Designing a nanobody against an ABM domain protein

A lysine projects from a helix of the target, an ABM domain-containing protein from Rhodospirillales, offering a binder a charged tip, a greasy stem and a backbone to hydrogen-bond with. Beside it lie a glutamate and a hydrophobic surface that extends onto a strand.

Target sequence: MSSSVYEIVVYQVTNRESAITARRKAMEATKSYPGFRAYRPLNGLEPLNLMADLIEWDDYESAKAAGEKVKSDPAFAEIFAQISDFKLLAHFTSGKLLSSVDA

Starting nanobody sequence: EVQLLESGGGLVQPGGSLRLSCAASGRPFKFYLMAWFRQAPGKERELVSEIFLGFRIKYADSVKGRFTISRDNSKNTLYLQMNSLKPEDTAVYYCNAVDLKGDRRYDYWGQGTLVTVSS

Predicted structure:
Amino acid sequence: MSSSVYEIVVYQVTNRESAITARRKAMEATKSYPGFRAYRPLNGLEPLNLMADLIEWDDYESAKAAGEKVKSDPAFAEIFAQISDFKLLAHFTSGKLLSSVDA
Amino acid sequence: EVQLLESGGGLVQPGGSLRLSCAASGRPFKFYLMAWFRQAPGKERELVSEIFLGFRIKYADSVKGRFTISRDNSKNTLYLQMNSLKPEDTAVYYCNAVDLKGDRRYDYWGQGTLVTVSS
């Protein structure tokens, strides 16, 4: 019935190095959230102050509950303070993986 | 100390519009979560709309499509545009701002502004 859900978050930060450190604290807290599966932090190449997070949850209900829980979790205070412009937060199911060794 | 001051309430006919404002004073407008709540006589305070990190917006089902939340960081002000007002929207509307410090969440509330929707 349920399938895993991917959460994609994209934002810009005021200080790249400080934000990477602050995100680590948020990532560690997220590990204990119900339904958490994986968290891939992504660092922008252009602009360098762009950041993204790819987070996998057991299901959409877990992802929605996590979104409410972060609103009261002090582990996120530092990363929230670094965000200067928020671009996207959306949830997805996955399609079939296509891979290539000829790219 | 943070103080929130709502304005823009008043008496309006059904189908009319009002724009509520909430000005923050005392500190820079850096709250990661801000919201409008309302409380009708004899009822519990309920969430109307919230804006998270300046972009992620949630609306109560009863106001979706009619109300729009927004914020202007340069003016330290949160807004609620209320269109197509109904008698059921009659309530005192409260501004809420949330801060995280140490291991705790702190909520700040305004005094409220009355909205009356009546013929």

All structures and outcomes here are computed rather than measured, so they are plausible but untested. Residues are numbered sequentially along each chain, without an antibody numbering scheme.

That lysine is the target's Lys71, and at the start the binder surrounds it with Tyr32 and Leu33 from CDR1 and Glu50 and Phe52 from CDR2. Every mutation is in the binder, and each trial builds on the running best, initially the starting design.

1. What does Tyr32Glu + Leu53Gly do? It is predicted to diminish binding. The binder's Tyr32 hydrogen-bonds to the backbone of target Lys71 and rests against Lys71 and Phe80, while Leu53 in CDR2 covers target Phe80 and Phe86. The variant cannot be placed reliably, but a carboxylate and a glycine are probably poor cover for that hydrophobic surface.

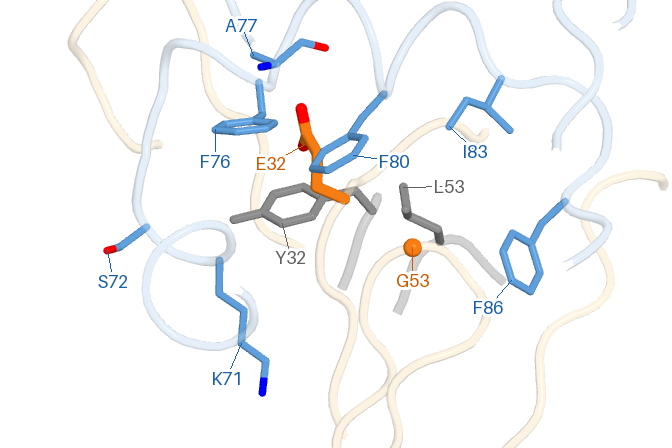
Tyr32Glu + Leu53Gly, with old side chains in gray, new ones in orange, and target residues including Lys71, Phe80 and Phe86 in blue. The close-ups each come from a single predicted structure, whose polar contacts are dashed; the discussion ignores those that don't recur across predictions.

2. How does Tyr32Ser + Glu50Val fare? It comes out behind in the prediction. The binder's Glu50 forms a salt bridge with target Lys71, although it also lies near the like-charged target Glu68. Valine would remove attraction and repulsion alike, and serine lacks the tyrosine ring. With no dependable structure, either mutation could be responsible.

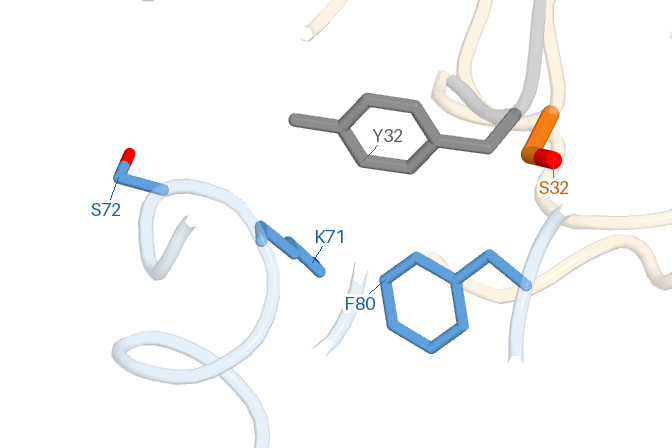
Tyr32Ser laid onto the earlier pose, beside target Lys71, Ser72 and Phe80.

3. What follows from Phe52Pro + Phe55Lys in CDR2? Predicted binding is reduced. The binder's Phe52 lies against target Val70, Lys71 and Phe80, and its Phe55 against target Phe86 and Leu89. The new arrangement is uncertain, but proline may distort the loop, and lysine brings a charge to a nonpolar patch.

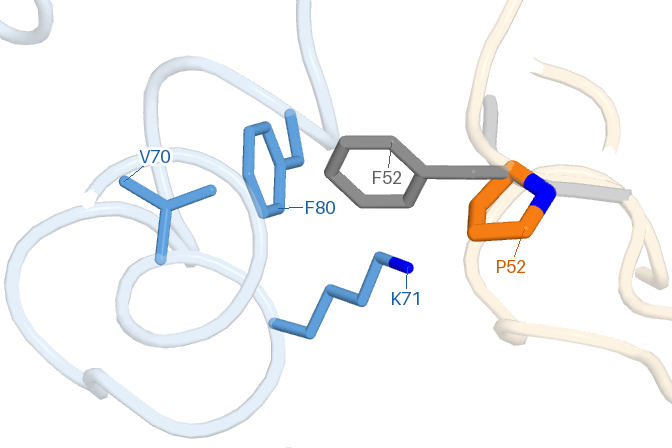
Phe52Pro superimposed on the earlier pose, with target Val70, Lys71 and Phe80.

4. And Asp103Ile + Arg105Ser, over in CDR3? The pair is inferior by the score. The binder's Asp103 only grazes target Pro74, whereas its Arg105 leans on target Ser72 and hydrogen-bonds to it. A serine may be too short to do the same, though the variant has no trustworthy pose and the isoleucine could also matter.

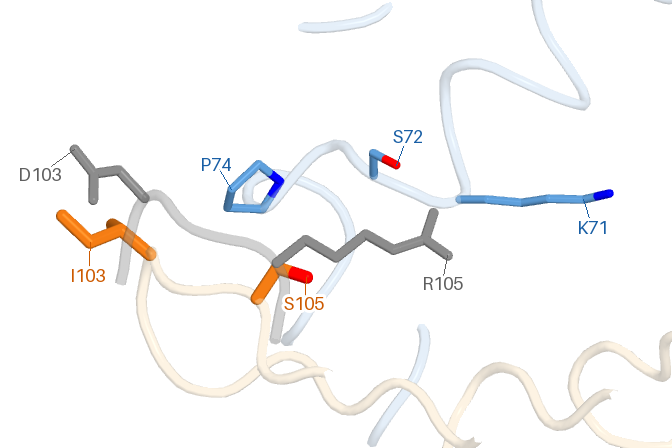
Asp103Ile + Arg105Ser laid onto the earlier pose, near target Lys71, Ser72 and Pro74.

5. What comes of Glu50Thr + Phe55Leu + Arg56Lys + Gly102Leu? The result is a predicted loss. The mutations remove the acid paired with target Lys71, shrink both side chains that touch target Leu89, and add bulk where CDR3 skims target Pro74. Losing the salt bridge is a plausible cause, but no clear binding mode emerges to support that inference.

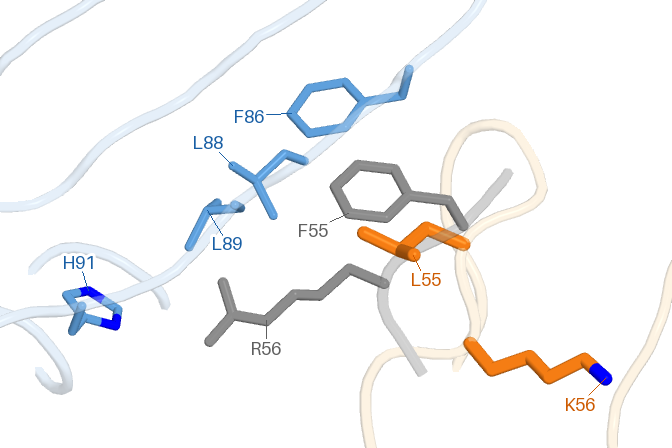
Phe55Leu + Arg56Lys overlaid on the earlier pose, with target Phe86, Leu88, Leu89 and His91.

6. Where does Tyr32His + Arg56Val + Leu100Phe + Gly102Asn leave us? Predicted binding is essentially unchanged, and the starting design remains the running best. The binder's His32 keeps target Phe80 but trades Lys71 for packing and a backbone hydrogen bond at Ala81. In CDR3, Leu100 touches target Ala77 and Phe80, whereas Phe100 leaves Phe80 and spreads over Ser72, Asp73, Pro74 and Ala77. The binder's Val56 and Asn102 have no steady partner, its Leu33 loses target Lys71, and its Asp103 gains a salt bridge to target Lys25. Gains and losses seem to cancel.

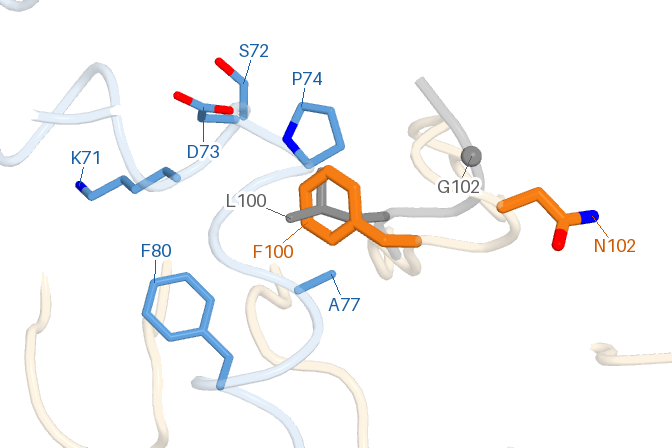
Leu100Phe + Gly102Asn beside target Ser72, Asp73, Pro74, Ala77 and Phe80.

7. What about Leu53Phe + Phe55Ile in CDR2? This is predicted to boost binding greatly, and it becomes the running best. The binder's Phe53 retains target Phe80 and Phe86 and also reaches Ile83, while its Ile55 keeps target Phe86 and exchanges Leu89 for Leu88. Elsewhere, binder Leu100 gains target Asp73 and Phe76, and binder Phe52 loses target Val70. Both mutated positions stay hydrophobic, so the benefit probably lies in a closer match of shape, though neither mutation can be credited alone.

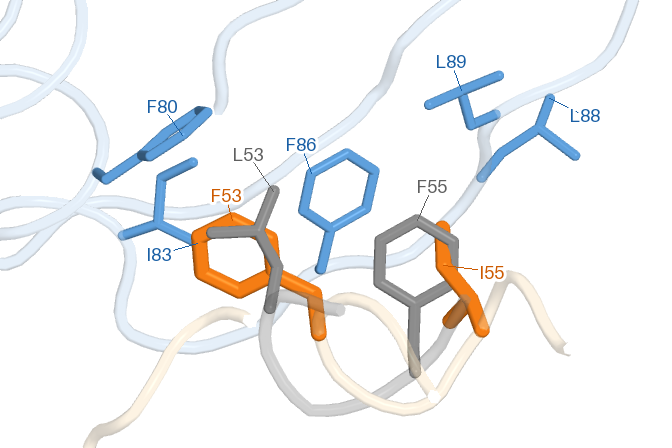
Leu53Phe + Phe55Ile with target Phe80, Ile83, Phe86, Leu88 and Leu89.

8. How does the design respond to Asp99Ala + Leu100Trp in CDR3? It falls behind in the prediction. Binder position 99 has no steady contact before or after. Leu100 now spans target Ser72, Asp73, Pro74, Phe76, Ala77 and Phe80, and tryptophan gives up both phenylalanines. The binder's Arg105 also lets go of target Ser72. The larger ring apparently fits this setting less well.

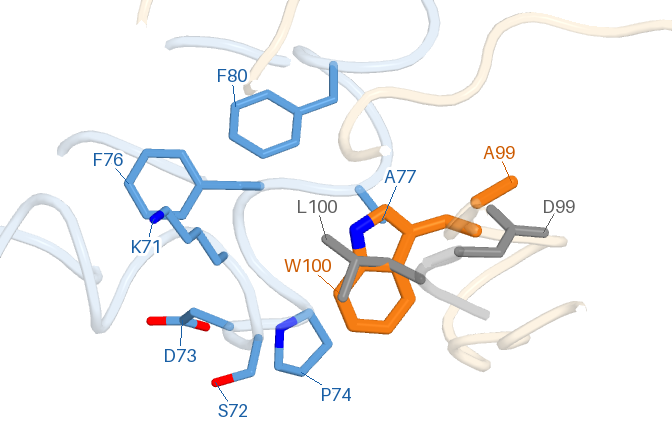
Asp99Ala + Leu100Trp near target Ser72, Pro74, Phe76, Ala77 and Phe80.

9. What if the combination is Ile57Pro + Leu100Trp? It comes out about level in the prediction and is not kept. Tryptophan again misses target Phe76 and Phe80, and binder Arg105 again loses target Ser72. Position 57 in CDR2 makes no lasting contact as either residue. Proline might compensate by stiffening the loop, but the contacts do not explain the difference from trial 8.

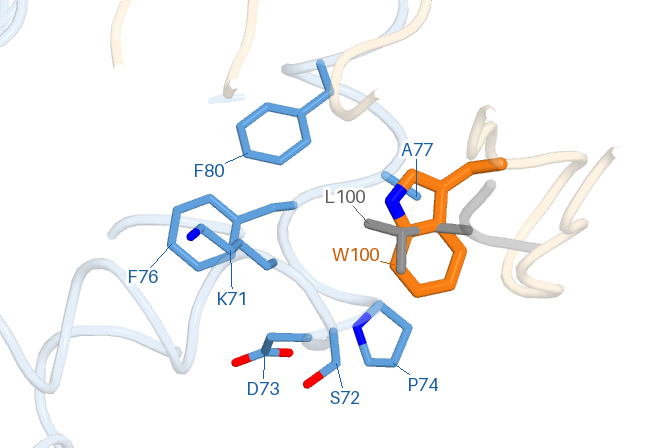
Leu100Trp with target Ser72, Asp73, Pro74, Phe76, Ala77 and Phe80.

10. What should we expect of Phe53Leu + Arg56Glu + Ile57Pro + Asp99Met? The answer is a large predicted loss. Binder positions 57 and 99 have no steady contacts to lose, but Phe53 sits against target Phe80, Ile83 and Phe86, and binder Arg56 against target Leu89. Removing the ring and reversing the charge are therefore the likelier causes, although the variant's placement is unresolved.

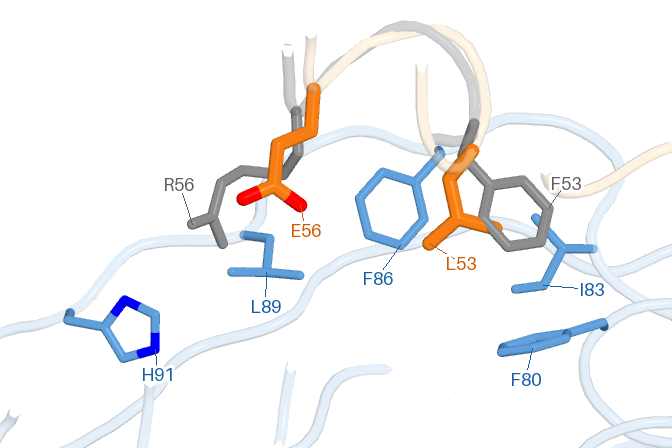
Phe53Leu + Arg56Glu beside target Phe80, Ile83, Phe86, Leu89 and His91.

11. How does Pro28Thr + Leu100Trp compare? It is inferior by the score. Position 28 in CDR1 has no stable hold on the target either way. Tryptophan once more forfeits the leucine's contacts with target Phe76 and Phe80, and binder Arg105 parts from target Ser72. Those losses may be the cost, with threonine doing too little to offset them.

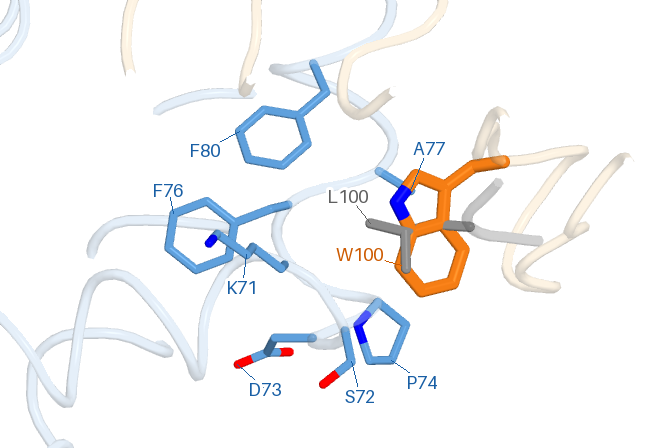
Leu100Trp among target Lys71, Ser72, Pro74, Phe76, Ala77 and Phe80.

12. What happens with Glu50Arg + Arg56Gln? Predicted binding is sharply reduced. The acid that pairs with target Lys71 becomes a long, positive side chain, and the arginine lying on target Leu89 is replaced. One might expect the nearby target Glu68 to welcome a positive charge. No reliable complex is predicted, but repulsion from Lys71 or crowding could outweigh that attraction.

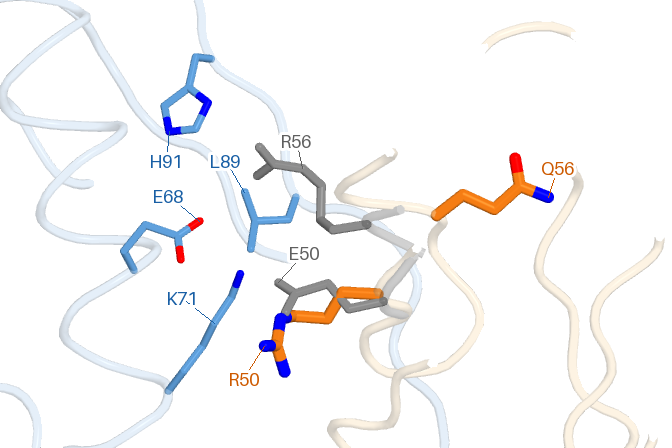
Glu50Arg + Arg56Gln laid onto the earlier pose, with target Glu68, Lys71, Leu89 and His91.

13. And what of Phe29Gly + Glu50Asp? It comes out ahead in the prediction and becomes the running best. Like the glutamate, the binder's Asp50 pairs with target Lys71 and stays near target Glu68, while position 29 in CDR1 has no steady contact before or after. The contacts thus leave the gain unexplained. A shorter acid may hold the salt bridge more favorably, or glycine may let CDR1 relax.

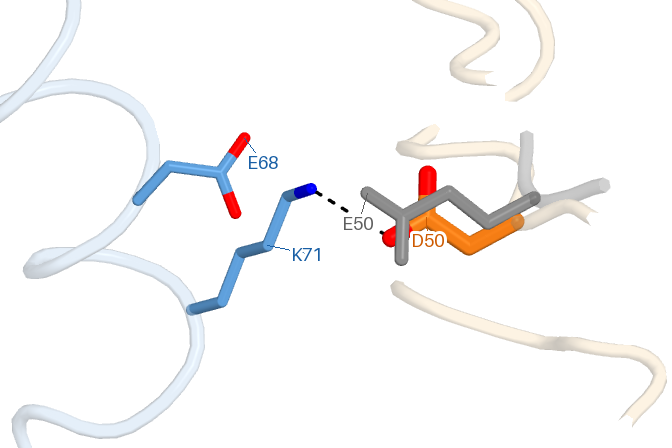
Glu50Asp beside target Glu68 and Lys71.

14. What does Pro28Thr + Ile57Pro + Asp99Ala + Leu100Trp produce? Predicted binding is improved, and all four mutations join the running best. Binder positions 28, 57 and 99 still make no steady contact, and Arg105 still loses target Ser72. This time, however, Trp100 retains target Phe80 along with Ser72, Asp73, Pro74 and Ala77, giving up only Phe76. New hydrogen bonds link binder Lys30 to the backbone of target Ile83, and binder Arg56 to target His91. The same mutations bring no gain as pairs in trials 8, 9 and 11, so their combination, or the presence of Phe29Gly + Glu50Asp, may seat the loops differently.

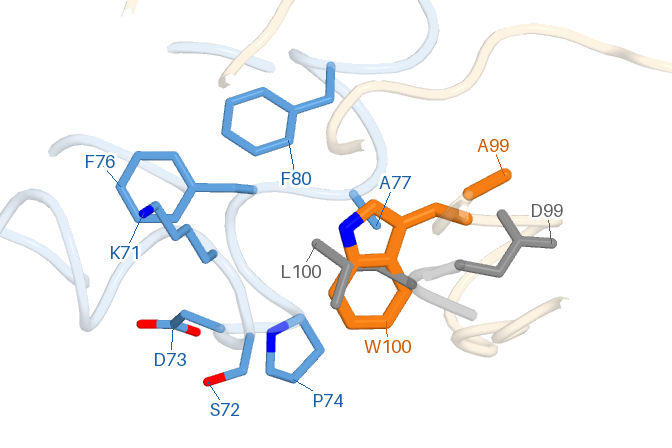
Asp99Ala + Leu100Trp with target Ser72, Asp73, Pro74, Phe76, Ala77 and Phe80.

15. Where does Leu33Tyr + Asp50Glu + Gly102Asp + Asp103Ile land? It lands far behind in the prediction. The binder's Leu33 and Asp50 both engage target Lys71, while its Gly102 and Asp103 merely brush target Ala77 and Pro74, respectively. Glutamate forms the salt bridge in earlier designs, so its return seems unlikely to explain so much. Tyrosine may crowd the lysine, but the variant's geometry is too uncertain to tell.

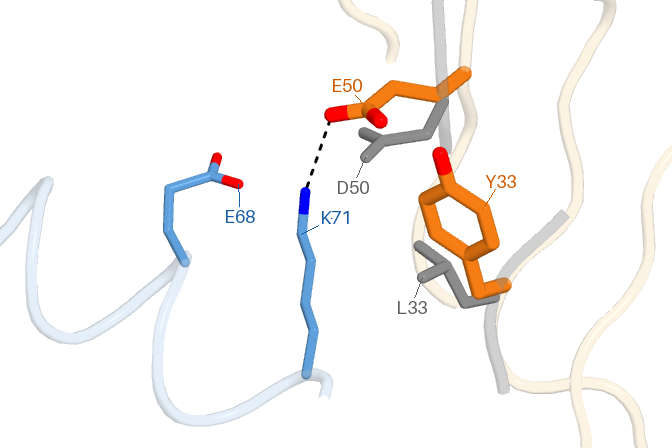
Leu33Tyr + Asp50Glu near target Glu68 and Lys71.

16. What is the effect of Tyr32Arg + Phe53Tyr? It is predicted to diminish binding greatly. Arginine puts a positive charge where the binder's tyrosine meets target Lys71 and Phe80. The other mutation adds a hydroxyl to the ring nestled among target Phe80, Ile83 and Phe86. Charge repulsion and a buried polar group are both reasonable suspects, with no credible pose to distinguish them.

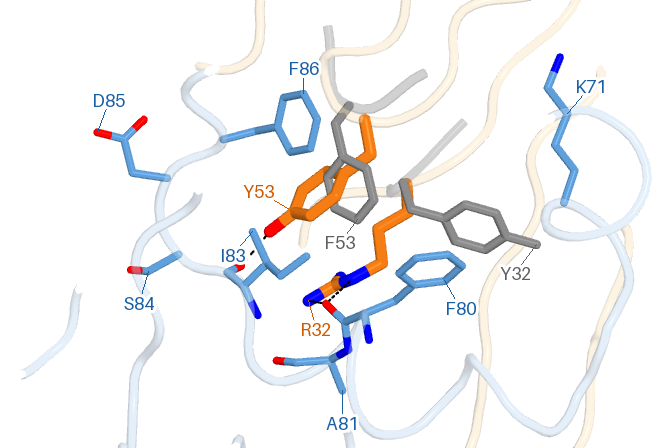
Tyr32Arg + Phe53Tyr with target Lys71, Phe80, Ala81, Ile83 and Phe86.

17. How does Asp50His + Phe52Val + Arg56Lys + Trp100Tyr turn out? It is far inferior by the score. In the running best, binder Phe52 now rests on target Phe80, Phe86 and Leu89, and binder Arg56 hydrogen-bonds to target His91 and the Leu89 backbone. The mutations shorten both side chains, remove the acid facing target Lys71 and shrink the CDR3 ring. The variant finds no convincing position, and several interactions may weaken together.

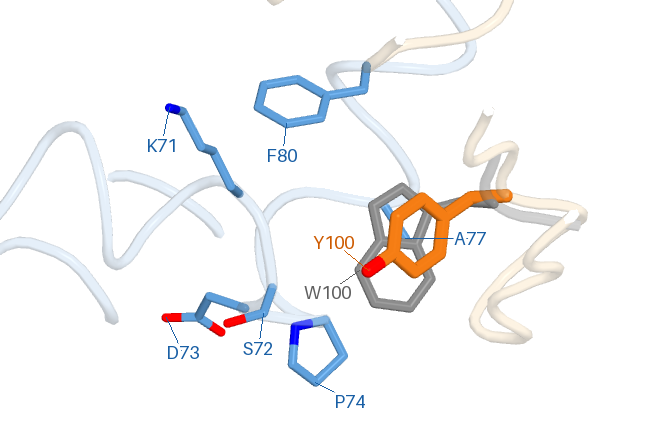
Trp100Tyr laid onto the earlier pose, beside target Ser72, Asp73, Pro74, Ala77 and Phe80.

The overall best is the design from trial 14, which has a confidently modelled interface and comes out far ahead of the start in the prediction. It carries Pro28Thr + Phe29Gly + Glu50Asp + Leu53Phe + Phe55Ile + Ile57Pro + Asp99Ala + Leu100Trp.

Final nanobody sequence: EVQLLESGGGLVQPGGSLRLSCAASGRTGKFYLMAWFRQAPGKERELVSDIFFGIRPKYADSVKGRFTISRDNSKNTLYLQMNSLKPEDTAVYYCNAVAWKGDRRYDYWGQGTLVTVSS

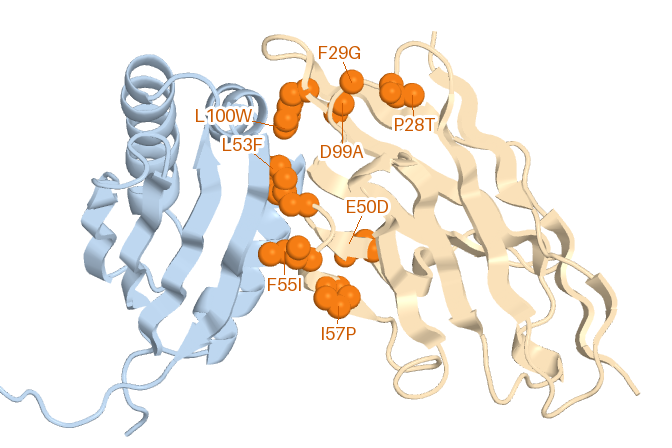
The whole final complex, with the target in pale blue, the binder in pale orange and side chains that differ from the start as orange spheres.

So what does this target want from a binder? The predictions favor close hydrophobic cover for its Phe80, Ile83, Phe86, Leu88 and Leu89, supplied by phenylalanines at binder positions 52 and 53 and isoleucine at 55. Around target Lys71, they favor the binder's Tyr32 and Leu33 for packing and an acid at 50, aspartate in the best design, for the salt bridge.

Polar contacts complete the modelled interface: binder Lys58 pairs with target Glu68, binder Arg56 bonds to target Leu89 and His91, and binder Lys30 reaches the backbone of target Ala81 and Ile83. Binder position 100 suits a hydrophobic side chain spanning target Pro74, Ala77 and Phe80, and tryptophan accompanies a predicted gain only where it keeps that phenylalanine.

The predictions disfavor designs that remove the acid at binder position 50, put a charge at 32 or 55, strip the ring from 52, or make 53 smaller or more polar. Since every mutation is tested in company, these are inferences from combinations, and even residues with no steady target contact may influence how a loop fits.